Our target is a carrier domain-containing protein from an unclassified Frankia, with this sequence: MRSVVREIARIELDGIDRTTTFTDLDLDSLTVVEIATAVEERLGSRMPADVLTDLATIGELESAVRRMAGGPDAVTSPAT

We start from this antibody Fv, its heavy (H:) and light (L:) chains each numbered sequentially: VH: QVQLVQSGAEVKKPGSSVKVSCKASGGTLKNYDISWVRQAPGQGLEWMGGIRRKFGRTNYAQKFQGRVTITADESSAYMELSSLRSEDTAVYYCATLEHTGLDSFFAYWGQGTLVTVSS VL: DIQMTQSPSTLSASVGDRVTITCRASQNIFAFLAWYQQKPGKAPNLLIYKASTLQTGVPSRFSGSGSGTEFTLTISSLQPDDLATYYCQQDLGYHTFGQGTKVEVK

This is the structural model for those sequences.
């Protein structure tokens, strides 16, 4: 994930807190979607559209990526 | 919840400029991202641009780049459109741009300001 | 540039009818879509954001669905207060509105 963020957004995540919002980093939705899509391709799995639309922070993106690494079927918990 | 009040209607000549203001009723706009959307008579809605209060950053639709300037202070936002033409005759709305995650939407709208461009 | 196309452009319906308005995006916009209602002489009013989430205070007869490139606004039982023009708006790449759908009395 960190390398994809550096490559696409030209931002180094070292020292950036998990609660940092994409707005704090001056990242628009299109750029964040590009990052997520590049991660999807590297992992061979997809992030649900409603999960993607709800991302607001670096920590949330990181958590969503970790769930993708466990496979799409392993992450479909209905518990919010 | 915020109420937005805009400046009054204006009649302008081609080639001039107009500056429309948008103010929070009884409060402040310093925590709100503000966008401007226009609507020509009998036509649809067209986003012009906006200002993000964090960093003071402005974004403009390519169609208006170079003709529109959006600014803000603590209580008000302003949209100035230069080199006016008759096709700029429209109602100009300000609206709050709100965010939920990556999603954004225009939650609260001003009453609109009619700008008429005629010779 | 993400284009938004609404259909129909005009719709005639009676009070009590189920009304369906569709909106098509020129590319995948995931769920980055909002719906607005505009009555004559008034500013637009937010109905739905994130494709299907109702704004606070919006009657439950309004619903939104879809993702990707195809989206639907449904009014389950049209009321007199619902006669208006409806706009979709994508918010993935800046903001683009559909051309509008005018709902008229039959």
């Amino acid at each position: 994930m960190r390398s994809v963020v550096r490559e696409i957004a030209r931002i180094e995540l070292d020292g950036i807190d998990r609660t940092t919002t994409f707005t704090d980093l001056d990242l628009d939705s299109l750029t964040v979607v590009e990052i997520a899509t590049a991660v999807e391709e590297r992992l061979g799995s997809r992030m649900p559209a409603d999960v993607l639309t709800d991302l607001a922070t670096i920590g949330e993106l990181e958590s969503a990526v970790r769930r993708m690494a466990g496979g799409p079927d392993a992450v479909t918990s209905p518990a919010t | 919840q915020v109420q937005l009040v805009q400046s009054g209607a204006e009649v302008k000549k081609p080639g001039s400029s107009v500056k429309v203001s948008c103010k929070a009723s009884g409060g402040t706009l310093k925590n709100y991202d503000i966008s401007w959307v226009r609507q020509a008579p009998g036509q649809g809605l067209e986003w012009m641009g906006g200002i993000r209060r964090k960093f003071g950053r402005t974004n403009y639709a390519q169609k208006f780049q170079g003709r529109v300037t959006i600014t803000a202070d603590e209580s008000s936002a302003y949209m100035e459109l230069s080199s006016l033409r008759s096709e700029d005759t429209a109602v100009y709305y300000c609206a709050t741009l709100e965010h939920t995650g990556l999603d954004s939407f225009f939650a609260y709208w001003g009453q609109g300001t009619l700008v008429t461009v005629s010779s | 540039d993400i284009q938004m196309t609404q259909s129909p452009s005009t719709l005639s319906a009676s009070v009590g009818d189920r009304v369906t308005i569709t909106c098509r995006a020129s590319q995948n916009i995931f769920a980055f879509l909002a719906w607005y209602q505009q009555k004559p002489g008034k500013a637009p009013n937010l109905l739905i954001y994130k494709a299907s989430t109702l704004q606070t205070g919006v009657p439950s007869r309004f619903s939104g669905s879809g993702s990707g490139t195809e989206f639907t606004l449904t009014i389950s039982s049209l009321q007199p207060d619902d006669l208006a023009t409806y706009y979709c708006q994508q918010d993935l790449g800046y903001h683009t509105f559909g051309q509008g759908t005018k709902v008229e009395v039959k």

Nothing here comes from an experiment: the structures and all effects on binding are a model's predictions.

The first mutant combines H:G101Y, L:F30L and L:L92Y, and is predicted to be strongly deleterious relative to the starting design, our template. Originally, H:Gly101 skims target residues 53 to 56, while L:Phe30 and L:Leu92 both rest against target Val33. The mutant cannot be placed reliably, so we cannot tell which replacement is responsible.

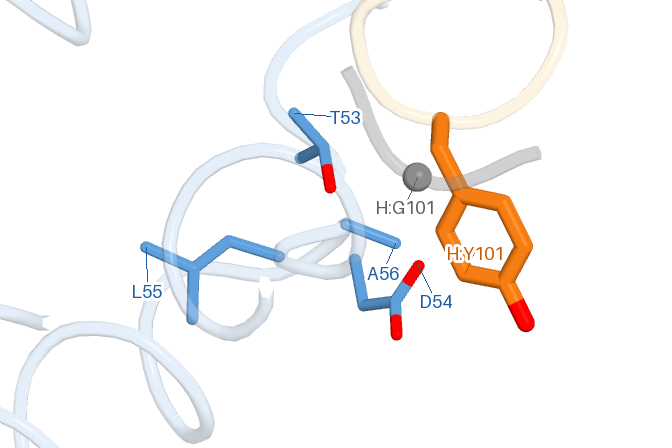
H:G101Y beside target Thr53 to Ala56, with the old side chain gray, the new one orange and the target blue. These views use one predicted model apiece and draw its polar contacts as dashes; some don't hold up in repeat predictions, and the text doesn't count them.

Next come H:G101I, H:L102I and L:K50E, again with a strongly deleterious prediction. In the template, H:Leu102 of CDR-H3 nestles among target Phe22, Val32, Leu52 and Leu55, and L:Lys50 forms a salt bridge with target Asp54. Poor fit and charge repulsion are plausible causes, but there is no dependable structure to check.

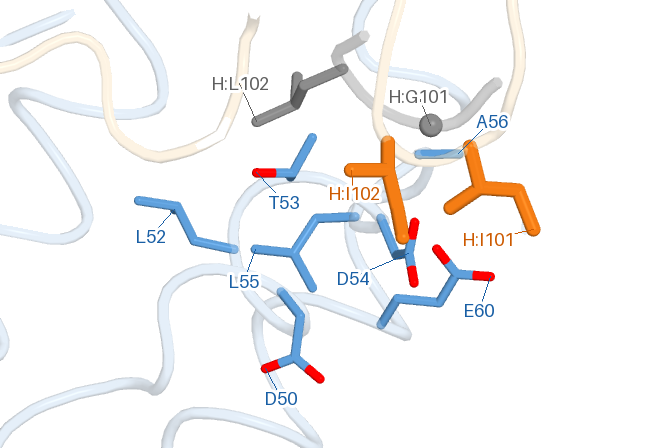
H:L102I and H:G101I, overlaid on the template's pose near target Leu52 to Ala56.

Now take H:D103I alone, which is predicted to be beneficial. The aspartate lies against target Thr53 and shares a backbone hydrogen bond with it; isoleucine only grazes it. Hydrogen bonding to target Ser29 also shifts from H:Leu102 to CDR-L3. Perhaps it helps to remove a charge that has no salt bridge. This becomes the template.

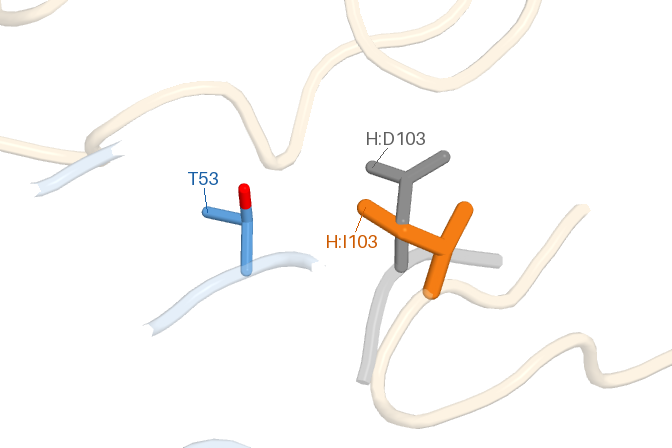
H:D103I next to target Thr53.

Pairing H:A107S with L:L92F is predicted to be highly deleterious. H:107 makes no lasting contact either way. The phenylalanine in CDR-L3 keeps leucine's target partners, Ser29, Leu30 and Val33, and adds a backbone hydrogen bond, but L:Phe32 loses target Val33. The larger ring may be crowding its neighbor.

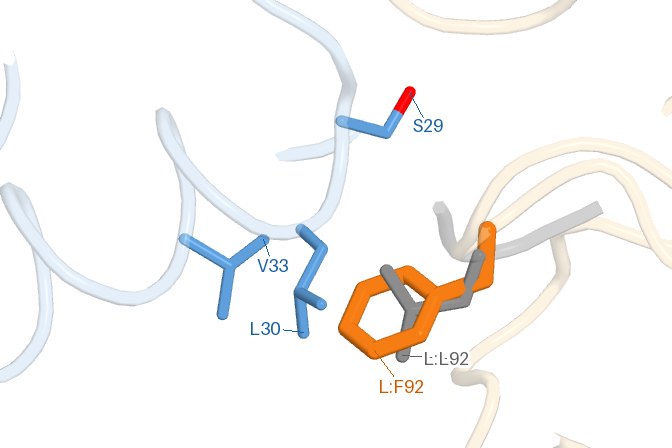
L:L92F with target Ser29, Leu30 and Val33.

With L:F30Y and L:Y94G, the predicted effect is beneficial. The new tyrosine in CDR-L1 keeps target Val33 and Leu52 but gives up Ala49, and L:94 has no steady contact before or after. Backbone hydrogen bonds form from H:Leu102 to target Ser29 and from L:Leu92 to target Leu30, replacing those from CDR-L3 to Ser29. Glycine may let that loop settle differently. We carry both replacements forward.

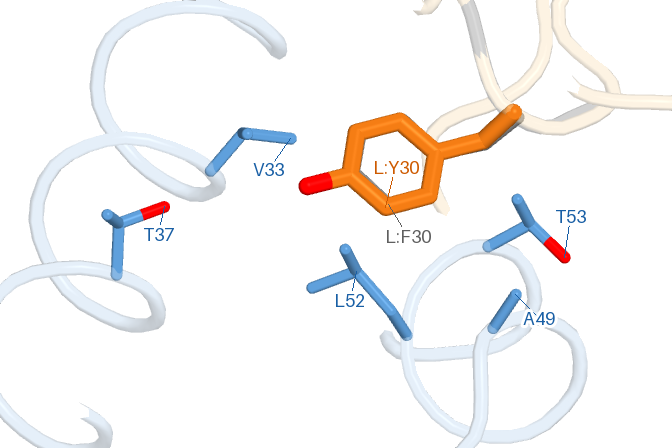
L:F30Y facing target Val33, Ala49 and Leu52.

L:G93K is predicted to be neutral. Unlike glycine, the lysine reaches target Leu30, and H:Arg52 gains a hydrogen bond to the backbone of target Thr23. Extra contacts, then, need not improve a design, and we keep the template.

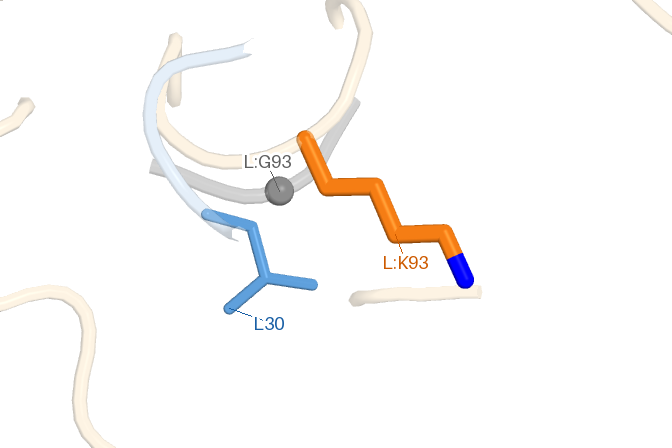
L:G93K beside target Leu30.

One position earlier, L:L92G is predicted to be deleterious. Glycine makes backbone hydrogen bonds with target Ser29 and Leu30, but leucine's packing against these and Val33 disappears. Nearby aromatic residues pick up target Leu30, apparently without making up for the missing side chain.

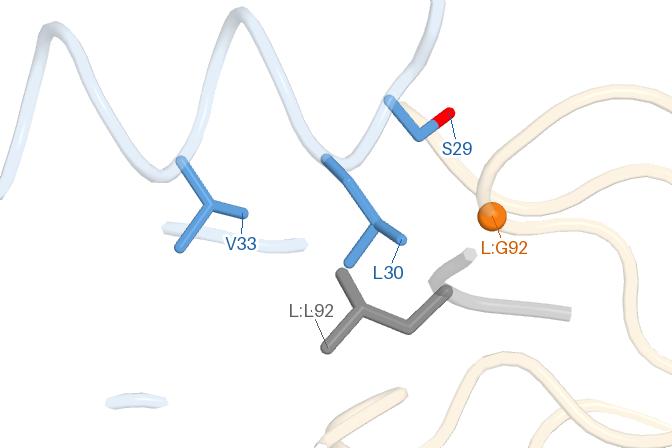
L:L92G opposite target Ser29, Leu30 and Val33.

What about H:F55Y, L:A31S and L:D91S together? The prediction is neutral, and the template stays. The old residues only brush the target, at Thr23 and Asp24, Thr53, and Ser29 respectively, and the new ones engage it no further.

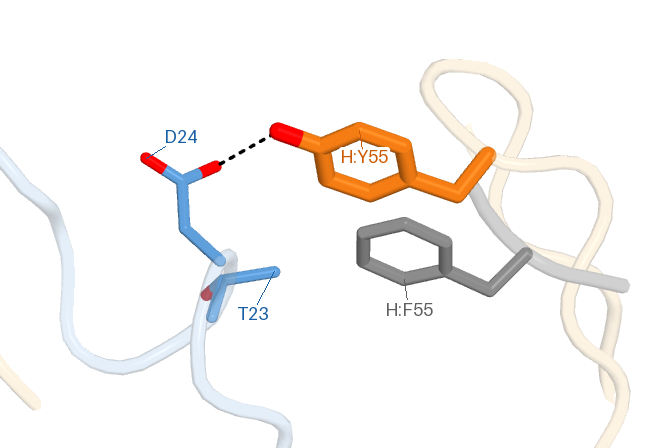
H:F55Y near target Thr23 and Asp24.

The mutant with L:F32Q, L:K50Y and L:D91Q is predicted to be severely deleterious, and yields no trustworthy pose. It removes both the ring covering target Ser29, Val33 and Thr53 and the charge paired with target Asp54. Either loss could matter.

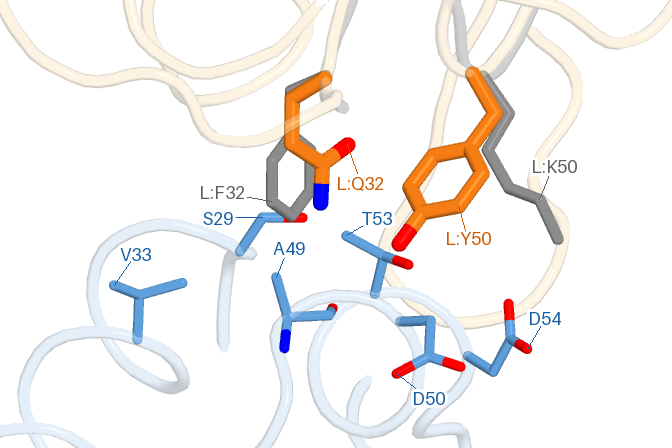
L:F32Q and L:K50Y, laid onto the template's pose by target Val33, Thr53 and Asp54.

Back in CDR-H3, H:I103P has a deleterious predicted effect. Isoleucine by now sits against target Thr53, as does proline, but L:Phe32 slips off target Val33. Proline's constrained backbone may disturb how the loops fit together.

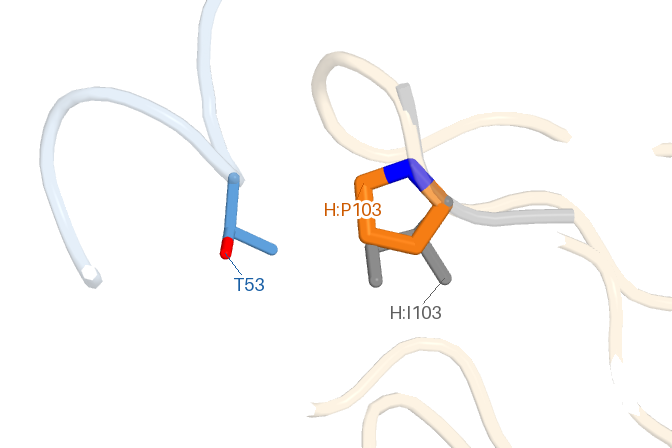
H:I103P alongside target Thr53.

We turn to H:F55Y, H:S104Y and L:Y30I, jointly predicted to be beneficial. H:Tyr55 remains peripheral, H:Tyr104 makes new, glancing contact with target Thr23 and Ser29, and L:Ile30 holds target Val33 while releasing Leu52. Elsewhere some leucine packing is lost, and H:Arg57 gains a hydrogen bond to the backbone of target Thr23. We cannot credit any single replacement, and all three enter the template.

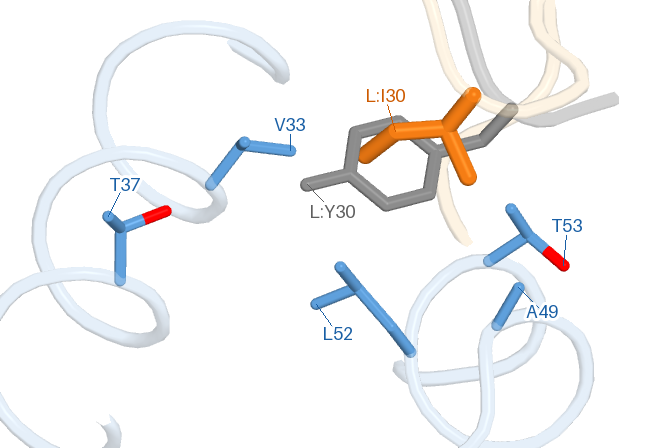
L:Y30I with target Val33, Ala49 and Leu52.

For H:R57N with L:A31Q, the model predicts a neutral result. Asparagine trades arginine's salt bridge to target Asp26 for a hydrogen bond and drops the link to Thr23, while glutamine just reaches target Thr53. That bridge in CDR-H2 seems replaceable, though the template is unchanged.

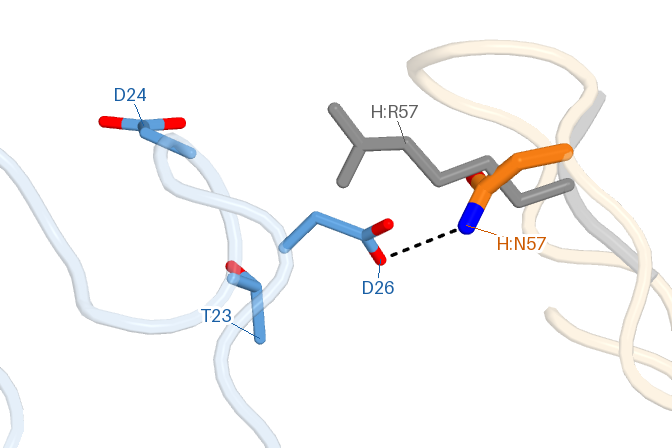
H:R57N near target Thr23, Asp24 and Asp26.

Combining H:L102N, L:F32M and L:G93P is predicted to be strongly deleterious. A polar amide replaces the leucine in the target's hydrophobic pocket, the ring over target Val33 goes, and proline stiffens the loop near target Leu30. Any of these might explain why no convincing complex emerges.

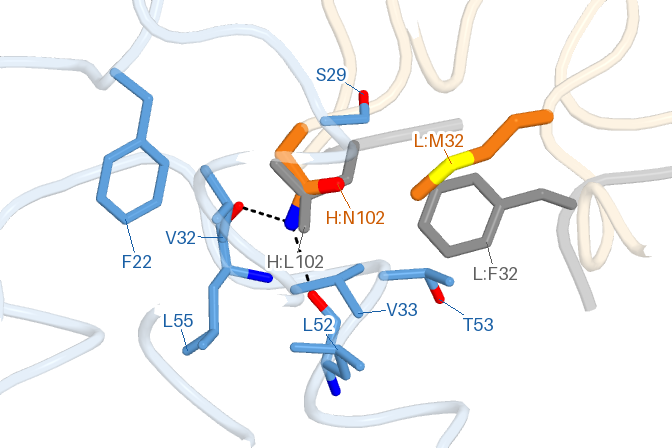
H:L102N and L:F32M among target Phe22, Val32, Val33 and Leu52.

H:Y55H, H:T100E and L:L92T also give a highly deleterious prediction, with the pose unresolved. Both heavy-chain positions have only marginal contacts in the template, whereas L:Leu92 covers target Leu30 and Val33. Threonine may be too short for that job, although the new glutamate near target Thr53 could also hurt.

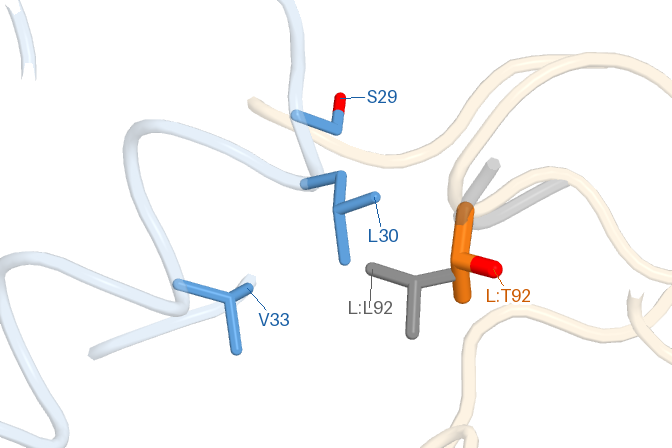
L:L92T, superimposed on the template's pose at target Ser29, Leu30 and Val33.

Then we have L:F32E with L:L92N, predicted to be severely deleterious. The two original side chains share target Val33, a nonpolar surface that an acid and an amide would probably cover poorly. The model finds no reliable arrangement for this mutant.

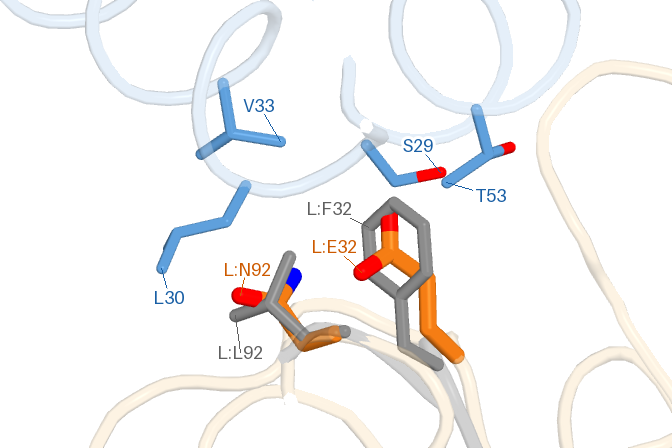
L:L92N and L:F32E, placed on the template's pose around target Leu30, Val33 and Thr53.

A large deleterious effect is what the model would need a specific mutant to show, so consider H:R52Y with H:L102F.

Together, H:R52Y and H:L102F are predicted to be strongly deleterious. H:Arg52 scarcely meets target Thr23, while H:Leu102 fills the pocket by target Phe22. Phenylalanine may be too bulky there, but the pose is uncertain and the replacements are not separated.

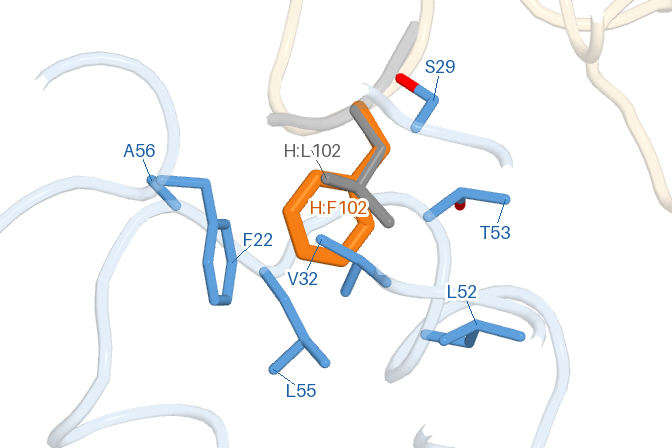
H:L102F, overlaid on the template's pose amid target Phe22, Val32, Leu52 and Leu55.

The mutant carrying H:Y55H, L:I30Y and L:G94Y is predicted to be deleterious. Histidine stays at the edge, L:Tyr30 regains target Leu52, and L:Tyr94 finds no steady partner. H:Arg57 loses its hydrogen bond to target Thr23, but so did an earlier neutral mutant, so the contacts do not settle the cause.

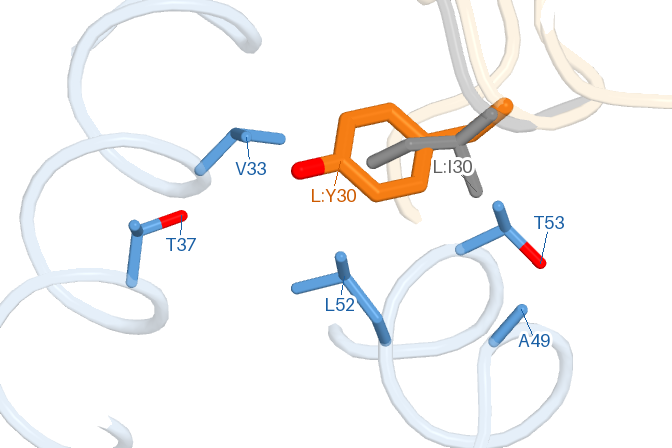
L:I30Y facing target Val33, Ala49 and Leu52.

The best design therefore carries H:F55Y, H:D103I, H:S104Y, L:F30I and L:Y94G. It has a confidently modelled interface and is predicted to be far better than the start: VH: QVQLVQSGAEVKKPGSSVKVSCKASGGTLKNYDISWVRQAPGQGLEWMGGIRRKYGRTNYAQKFQGRVTITADESSAYMELSSLRSEDTAVYYCATLEHTGLIYFFAYWGQGTLVTVSS VL: DIQMTQSPSTLSASVGDRVTITCRASQNIIAFLAWYQQKPGKAPNLLIYKASTLQTGVPSRFSGSGSGTEFTLTISSLQPDDLATYYCQQDLGGHTFGQGTKVEVK

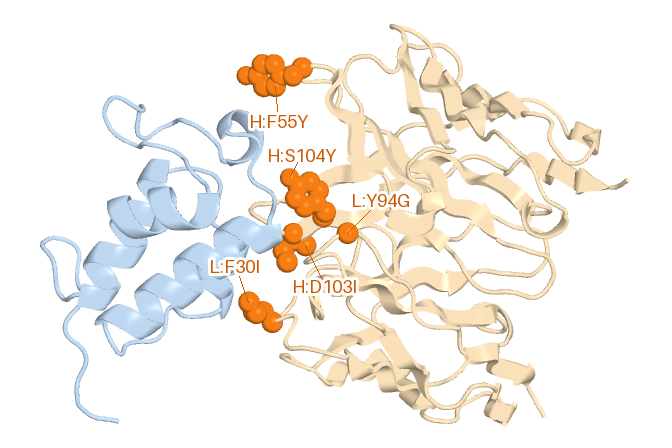
The final complex, with the target pale blue, the binder pale orange and the side chains that differ from the start as orange spheres.

So what does this target want? The predictions favor a fitted hydrophobic center: leucine at H:102 in the pocket of target Phe22, Val32 and Leu52, secured by backbone hydrogen bonds, and L:Phe32, L:Leu92 and L:Ile30 around target Val33. Beside target Thr53, they prefer isoleucine at H:103 to aspartate or proline. Around this center, H:Lys54, H:Arg57 and L:Lys50 meet target Asp24, Asp26 and Asp54, though asparagine appears tolerable at H:57. They argue against stripping the side chain from L:92. On the less direct evidence of combined replacements, they also disfavor polar or aromatic residues at L:92, exchanging H:Leu102, enlarging H:Gly101, and giving up the ring at L:32 or the positive charge at L:50.